The target was the Helix-turn-helix type 11 domain-containing protein from Bacillota.

Target sequence: MEDKQLAEYLRQYHLGEGSAATSRELERTFSVRGKELRDAVNRLRRRGIPIASSSNGYFYTAAEQEVRATIAHMTHRISGIAAAIRGLNQSLEKFDTAQLRIPGGDSP

Starting nanobody, numbered sequentially: QVQLVESGGGLVQAGGSLRLSCAASESISSFYSVGWFRQAPGPEREFVATILLRRDITYYRNSVKGRFTISRDNAKNTVYLQMNNMKPEDTAVYYCAALRGRKPPLPENYDYWGQGTQVTVSS

Predicted complex (target, then binder):
């Protein structure tokens, strides 16, 4: 998949909020599968190309606030994952007393 | 061999209107996309409006939305660009282009190009 063409297509055809291209449209337009598309978007973002996501798909940002909104959304998702991990760590306490054995030791 | 012939260009006062026509030498239904591009003094030919003919989906450059309308007449094998409320920054050579296969409708991917028609908007 040609990342430069994806970026330029979004910049010209899907500029700004409300002009998002769905993942399915992009897969059709570029003859790629979803993973390949997501990987290309990630590579472009890592290079500082300002591609945003919405519930309707991807778009090239037209304004600073659209970039900031994308960052905030992604940050919120990271925070949610971190909270779930903390919850799983706490759940290990339910096994502490049930797992009380000395490994490899003799029966007392 | 596909030929595209633009017509309708010319001089117009700011706020005025022009209608460009792109007549194709074969059925436009055979194309994936037909688009209008323009080139002002400077290095790049920029996207203006595109129609995906099989799905009848239209796209517009943000600076022309609400002012320009792309349309087609299959019986005449013609695609039109209606340009209303024209501004001096719309001054350019306008090109019609056709893309036969499914590719991103970027200038470098279009297979056939017209000769261009000059549009000049006086202030």
């Amino acid at each position: 998949m040609e990342d430069k063409q994806l970026a330029e297509y979004l910049r010209q055809y899907h500029l700004g909020e409300g002009s998002a291209a769905t993942s399915r449209e992009l897969e059709r337009t570029f003859s790629v599968r979803g993973k390949e598309l997501r990987d290309a978007v990630n590579r472009l973002r890592r290079r500082g190309i300002p591609i945003a996501s919405s519930s309707n798909g991807y778009f090239y940002t037209a304004a600073e606030q659209e970039v900031r909104a994308t960052i905030a959304h992604m940050t919120h998702r990271i925070s949610g994952i971190a909270a779930a991990i903390r919850g799983l760590n706490q759940s290990l306490e339910k096994f502490d007393t049930a797992q009380l054995r000395i490994p490899g030791g003799d029966s007392p | 061999q596909v030929q595209l012939v633009e017509s309708g260009g010319g001089l117009v006062q700011a706020g005025g209107s022009l209608r460009l026509s792109c007549a194709a030498s074969e059925s436009i239904s055979s194309f994936y996309s037909v688009g209008w591009f323009r080139q002002a003094p400077g290095p790049e030919r920029e996207f203006v409006a595109t129609i995906l003919l099989r799905r009848d989906i239209t796209y517009y450059r943000n600076s022309v939305k609400g002012r320009f309308t792309i349309s087609r007449d299959n019986a005449k094998n013609t695609v039109y660009l209606q340009m209303n409320n024209m501004k001096p920054e719309d001054t350019a050579v306008y090109y019609c282009a056709a893309l036969r296969g499914r590719k991103p409708p970027l200038p470098e991917n279009y297979d056939y190009w017209g000769q261009g028609t000059q549009v000049t908007v006086s202030s």

Every structure and binding effect here was predicted by computer, not measured.

## Position 104

The first replacement was proline 104 to glutamine, in the binder's CDR3 loop, where the proline rested against the target's Thr29 and Phe30. This was predicted to be a far poorer binder than the starting design, our first incumbent. No reliable binding pose emerged, perhaps because a flexible, polar side chain cannot stand in for a rigid, nonpolar ring.

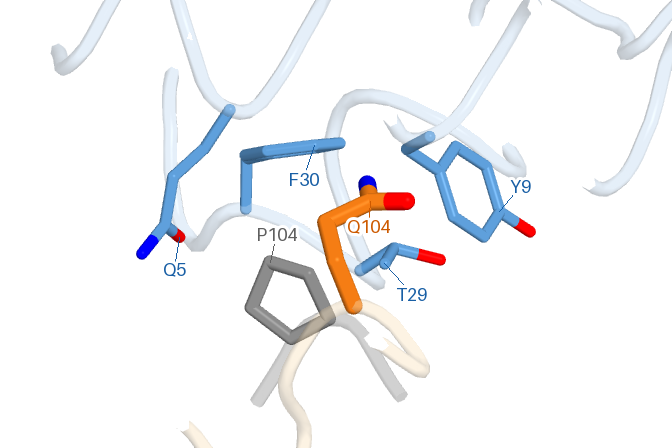
Proline 104 (gray) to glutamine (orange), overlaid on the earlier pose, with target Gln5, Tyr9, Thr29 and Phe30 (blue). Dashes in these pictures mark polar contacts in a single prediction; some don't hold up in repeat predictions, and the text doesn't count them.

## Position 110

Next came tyrosine 110 to phenylalanine, at a CDR3 position that only grazed the target's Tyr13. Under this variant, the modelled interaction was favoured, and it became the incumbent. Phe110 made no lasting contact, but the binder's Arg61 gained a hydrogen bond to target Gln12, while its Arg102 came near the similarly charged target Arg28. The benefit of dropping the hydroxyl was probably indirect.

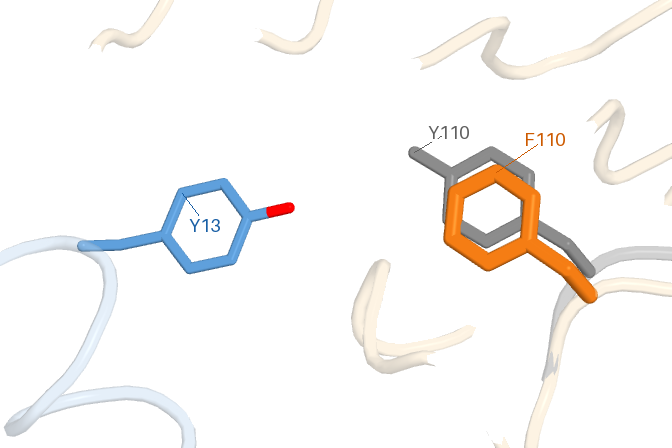
Tyrosine 110 to phenylalanine, with target Tyr13.

## Position 106

Leucine 106 to phenylalanine changed a CDR3 residue that lay against Gln5, Glu8 and Tyr9 on a target helix. It yielded a binder expected to grip far less firmly than the incumbent. The nanobody could not be placed with confidence, suggesting that a broad aromatic ring fitted poorly where branched leucine had sat.

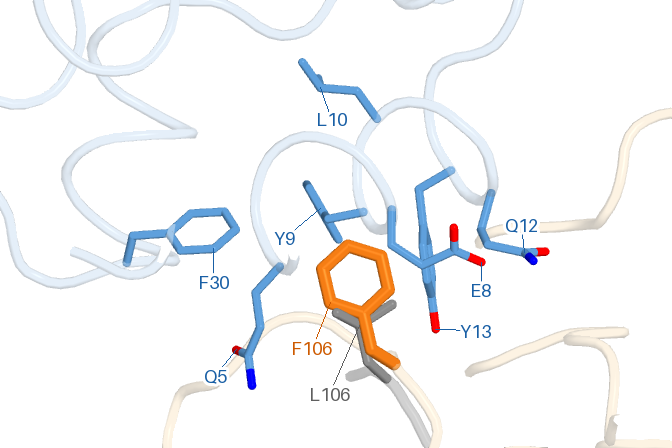
Leucine 106 to phenylalanine, overlaid on the earlier pose, with target Gln5, Glu8, Tyr9, Leu10, Gln12, Tyr13 and Phe30.

## Position 109

Asparagine 109 to glutamine lengthened a CDR3 side chain that hydrogen-bonded to the target's Gln5. The prediction was a much poorer binder than the incumbent. Its pose was uncertain, and since both residues carry an amide, the extra carbon may have spoiled the geometry.

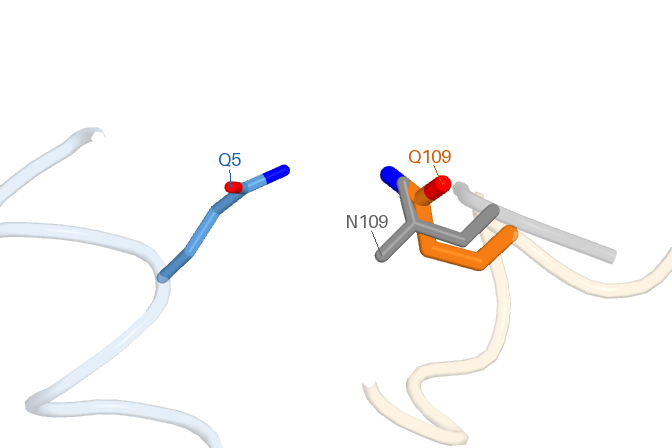
Asparagine 109 to glutamine, with target Gln5.

## Position 59

Over in CDR2, tyrosine 59 to aspartate removed a ring that leaned on the target's Tyr13. Under this variant, the computed interaction was strongly disfavoured. No dependable complex appeared, plausibly because a short, charged side chain offers little surface to an aromatic neighbour.

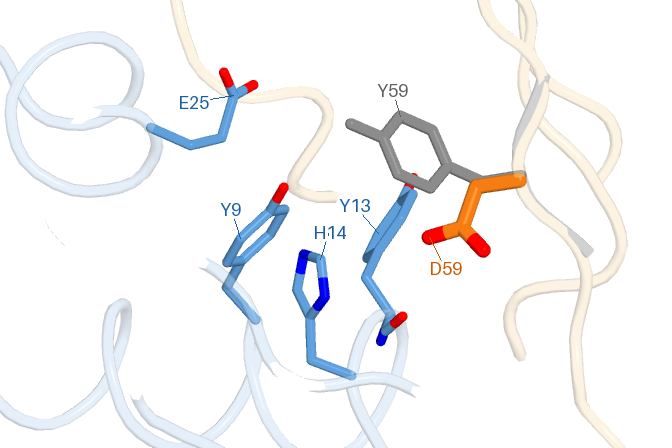
Tyrosine 59 to aspartate, overlaid on the earlier pose, with target Tyr9, Tyr13, His14 and Glu25.

## Positions 104 and 106

Two CDR3 replacements came together, proline 104 to methionine and leucine 106 to histidine. The proline had touched target Thr29 and Phe30, and the leucine target Gln5, Glu8 and Tyr9. The pair yielded a binder predicted to hold on far less firmly. There was no trustworthy pose, and either change could have disrupted the loop's nonpolar packing.

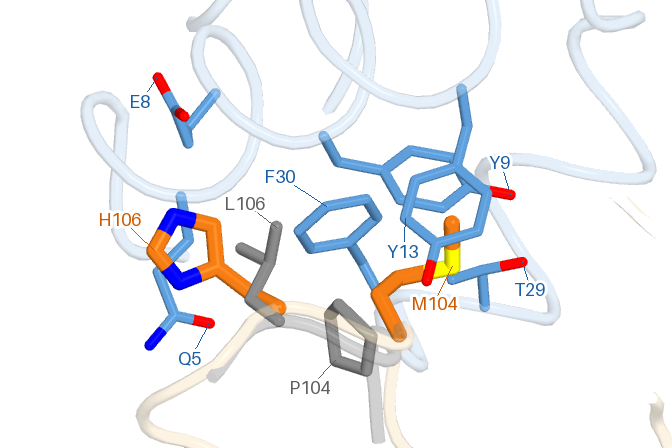
Proline 104 to methionine and leucine 106 to histidine, overlaid on the earlier pose, with target Gln5, Glu8, Tyr9, Tyr13, Thr29 and Phe30.

## Position 102

Arginine 102 to glutamine neutralised a CDR3 residue that pressed against another positive charge, the target's Arg28. The expected binding was about on par with the incumbent, which stayed. Gln102 hydrogen-bonded to that arginine's backbone, while the binder's Arg61 lost its bond to target Gln12. Relief from repulsion may have been offset by lost contacts.

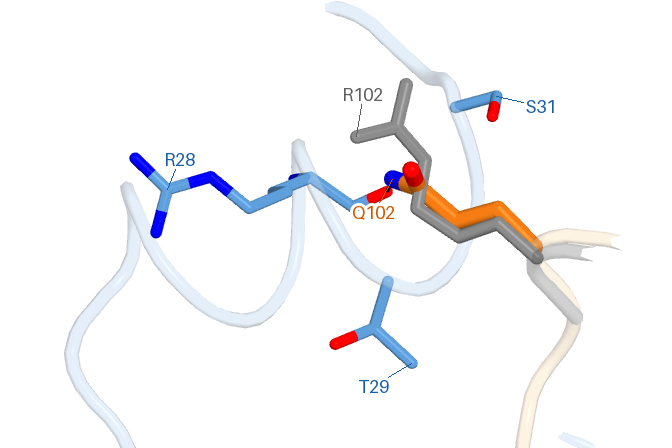
Arginine 102 to glutamine, with target Arg28, Thr29 and Ser31.

## Position 52

Leucine 52 to aspartate put a negative charge at a CDR2 position with no consistent target contact. Under this variant, interaction was predicted to be favoured, making it the new incumbent.

Asp52 had no steady partner either. The binder's Phe47 gained a backbone hydrogen bond to target Gln12, its Arg61 lost the bond to that residue, and its Thr50 stopped packing against target Tyr13. Binder Arg102 also no longer held its charge near target Arg28. Better charge balance is a possible reason, though the contacts did not settle it.

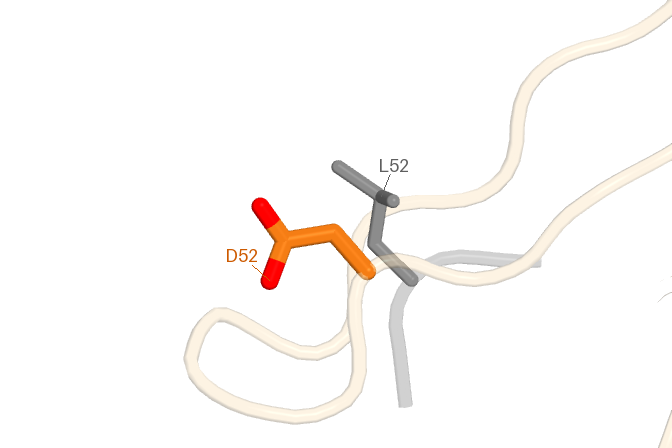
Leucine 52 to aspartate, with no target residue near enough to draw.

## Positions 54 and 107

Arginine 54 to serine in CDR2 arrived with proline 107 to alanine in CDR3. Neither old residue touched the target consistently. Together they yielded a binder modelled to grip more firmly, and both were carried forward.

Ser54 brushed target Arg28, and Ala107 made no regular contact. The binder's Asp52 now formed a salt bridge with Arg28, and its Pro104 picked up packing against target Thr29, although its Phe47 lost the backbone bond to target Gln12. Removing a positive charge may have helped the bridge form, but neither replacement was tested alone.

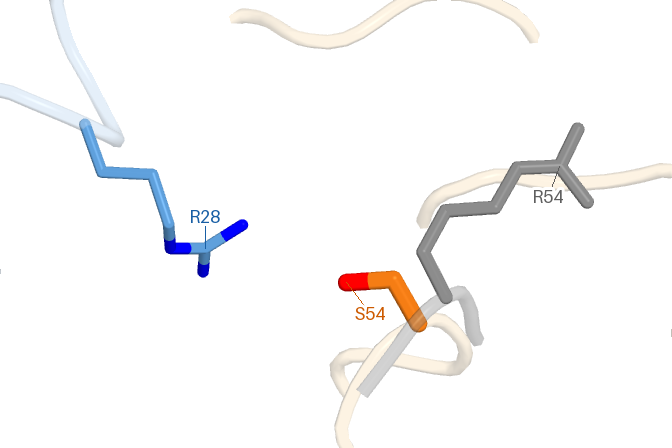
Arginine 54 to serine, with target Arg28.

## Positions 50 and 104

Threonine 50 to methionine in CDR2 was paired with proline 104 to isoleucine in CDR3. The threonine had hydrogen-bonded to target Tyr13, and the proline had met target Thr29 and Phe30. This was computed to be a far poorer binder than the incumbent.

Met50 merely packed against Tyr13, and Ile104 lay against target Gln5, Tyr9 and Phe30. The binder also lost Asp52's salt bridge, Arg55's packing against target Arg28 and Leu106's against target Tyr9. The interface seemed to have shifted, and either replacement could have been responsible.

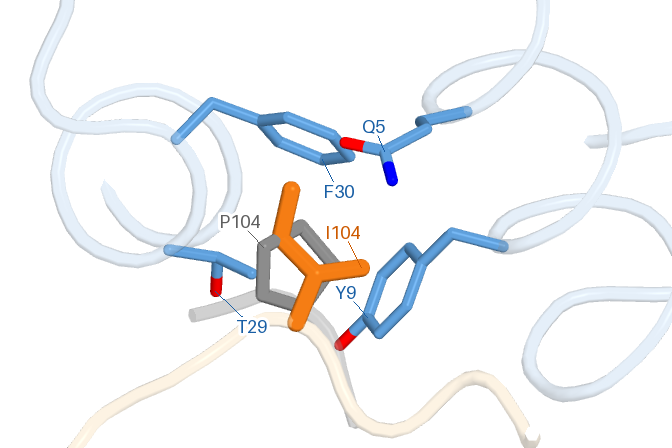
Proline 104 to isoleucine, with target Gln5, Tyr9, Thr29 and Phe30.

## Position 50

Threonine 50 to arginine changed that CDR2 partner of target Tyr13 on its own. Under this variant, the predicted interaction was heavily disfavoured. Arg50 lay against the tyrosine without the hydrogen bond, and binder Pro104 lost touch with target Thr29. Like methionine, arginine was probably too long for a site suited to a small hydroxyl-bearing residue.

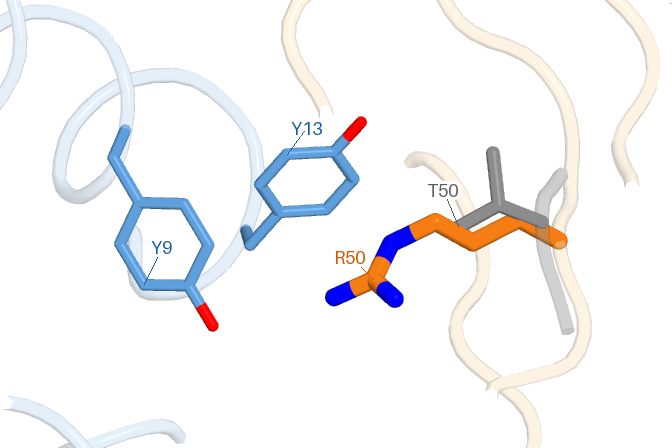
Threonine 50 to arginine, with target Tyr9 and Tyr13.

## Positions 32 and 109

Tyrosine 32 to phenylalanine in CDR1 accompanied asparagine 109 to serine in CDR3. The tyrosine had skimmed target Arg28, and the asparagine had hydrogen-bonded to target Gln5. They yielded a binder expected to grip less firmly than the incumbent. Phe32 settled against Arg28, but Ser109 hardly reached Gln5. The lost bond may have outweighed the new packing, though the two effects were not separated.

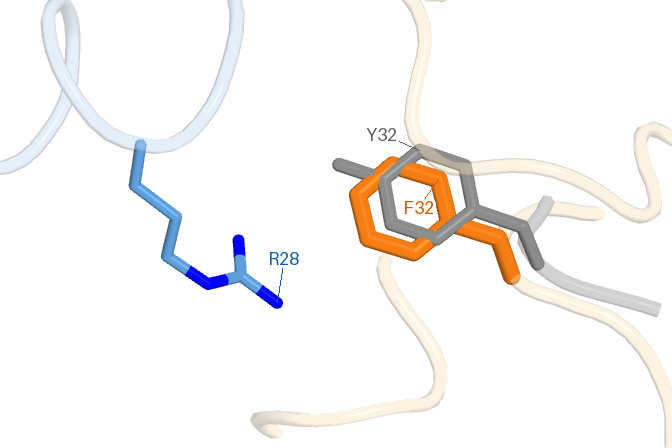
Tyrosine 32 to phenylalanine, with target Arg28.

## Position 59 again

Tyrosine 59 to aspartate returned on the newer incumbent, where this CDR2 tyrosine both touched target Tyr13 and hydrogen-bonded to target Glu25. The prediction was a poorer binder, though by less than before. Asp59 still touched Tyr13, but the Glu25 bond went, as did those from binder Thr50 to Tyr13 and from binder Arg102 to target Arg28's backbone. Aspartate probably lacked the reach, and Glu25 may have repelled it.

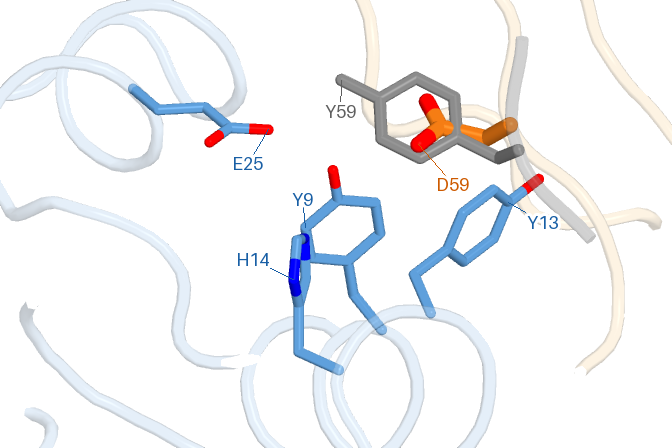
Tyrosine 59 to aspartate, with target Tyr9, Tyr13, His14 and Glu25.

## Position 105

Proline 105 to valine altered a CDR3 residue that nestled against target Tyr9 and Tyr13 and made a backbone hydrogen bond to the latter. Under this variant, the modelled interaction was sharply disfavoured. Val105 kept both Tyr13 contacts but lost Tyr9. Binder Glu108 now touched target Gln5, while binder Arg55 lost its packing against target Arg28 and binder Tyr59 its bond to target Glu25. Proline's ring probably both fitted the two tyrosines and braced the loop.

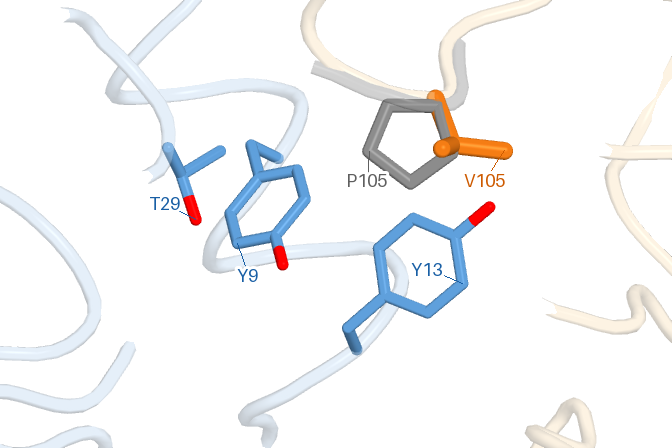
Proline 105 to valine, with target Tyr9, Tyr13 and Thr29.

## Position 105 again

Proline 105 to tryptophan put a large aromatic group in place of the ring touching those same target tyrosines. It yielded a binder predicted to grip far less firmly. No convincing pose was found, so extra surface apparently could not replace proline's compact, constrained shape.

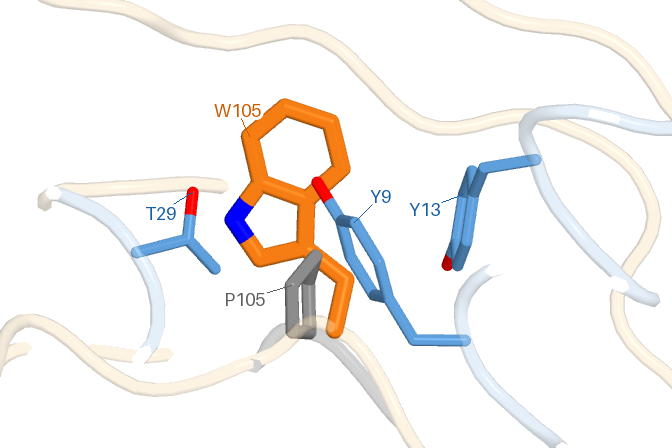
Proline 105 to tryptophan, with target Tyr9, Tyr13 and Thr29.

## Position 55

Arginine 55 to tryptophan removed a positive CDR2 side chain that lay against the target's positive Arg28. This was computed to be a much poorer binder than the incumbent. Trp55 still touched Arg28, and binder Arg102's charge was no longer close to it, but binder Thr50 lost its hydrogen bond to target Tyr13. The bulky ring may have disturbed the fit more than reduced repulsion could repay.

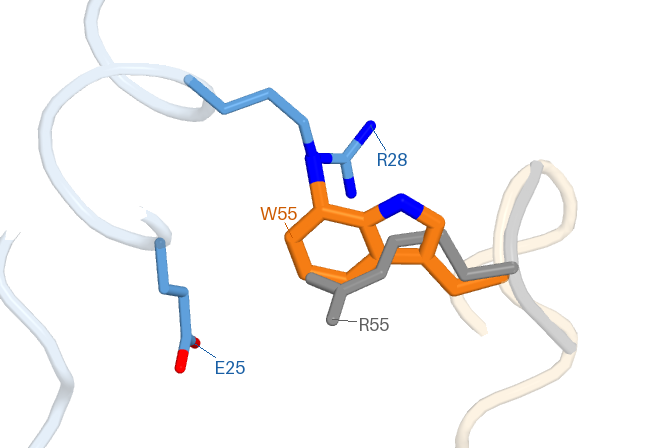
Arginine 55 to tryptophan, with target Glu25 and Arg28.

## Position 109 again

Asparagine 109 to aspartate swapped the CDR3 amide bonded to target Gln5 for an acid of similar size. Under this variant, interaction was predicted to be strongly disfavoured. Asp109 kept the hydrogen bond, and binder Pro104 lost contact with target Thr29, which hardly explains so large an effect. Position 109 may need neutrality as well as the proper length.

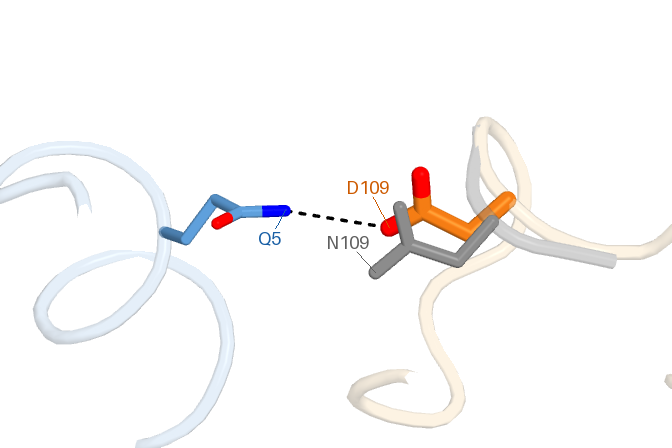
Asparagine 109 to aspartate, with target Gln5.

The best design overall was the incumbent carrying leucine 52 to aspartate, arginine 54 to serine, proline 107 to alanine and tyrosine 110 to phenylalanine. It was predicted to bind far better than the start, with a confidently modelled interface.

Final sequence: QVQLVESGGGLVQAGGSLRLSCAASESISSFYSVGWFRQAPGPEREFVATIDLSRDITYYRNSVKGRFTISRDNAKNTVYLQMNNMKPEDTAVYYCAALRGRKPPLAENFDYWGQGTQVTVSS

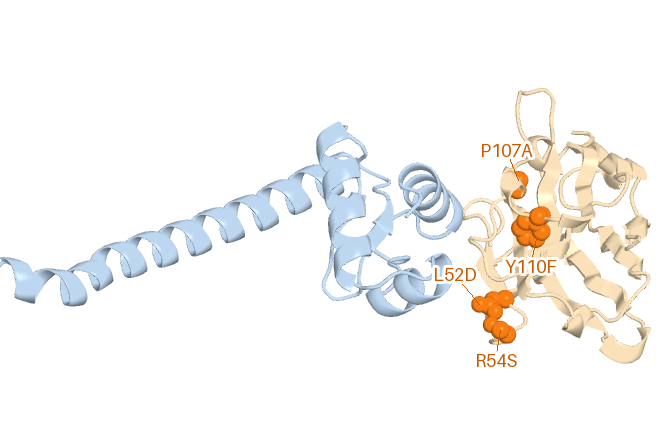
The final complex, with the target pale blue, the binder pale orange and the changed side chains as orange spheres.

So what did this target want? The predictions favoured compact, nonpolar CDR3 residues, Pro104, Pro105 and Leu106, against the helical surface around target Tyr9, Tyr13 and Phe30. They also favoured surrounding Tyr13 with a small hydroxyl-bearing residue at binder position 50 and a tyrosine at 59, and offering target Gln5 a short, neutral amide at 109. The binder's framework contacts, Phe47 against target Gln12 and Tyr13 and Asn62 to target Leu15's backbone, were never varied.

Near target Arg28, the predictions favoured a less positive CDR2 with aspartate at 52, while binder position 102 accepted arginine or glutamine. They argued against long side chains at 50, tryptophan at 55, aromatic bulk at 106, acids at 59 or 109, and giving up the proline at 104 or 105. Every predicted gain came from positions that had little or no contact with the target beforehand.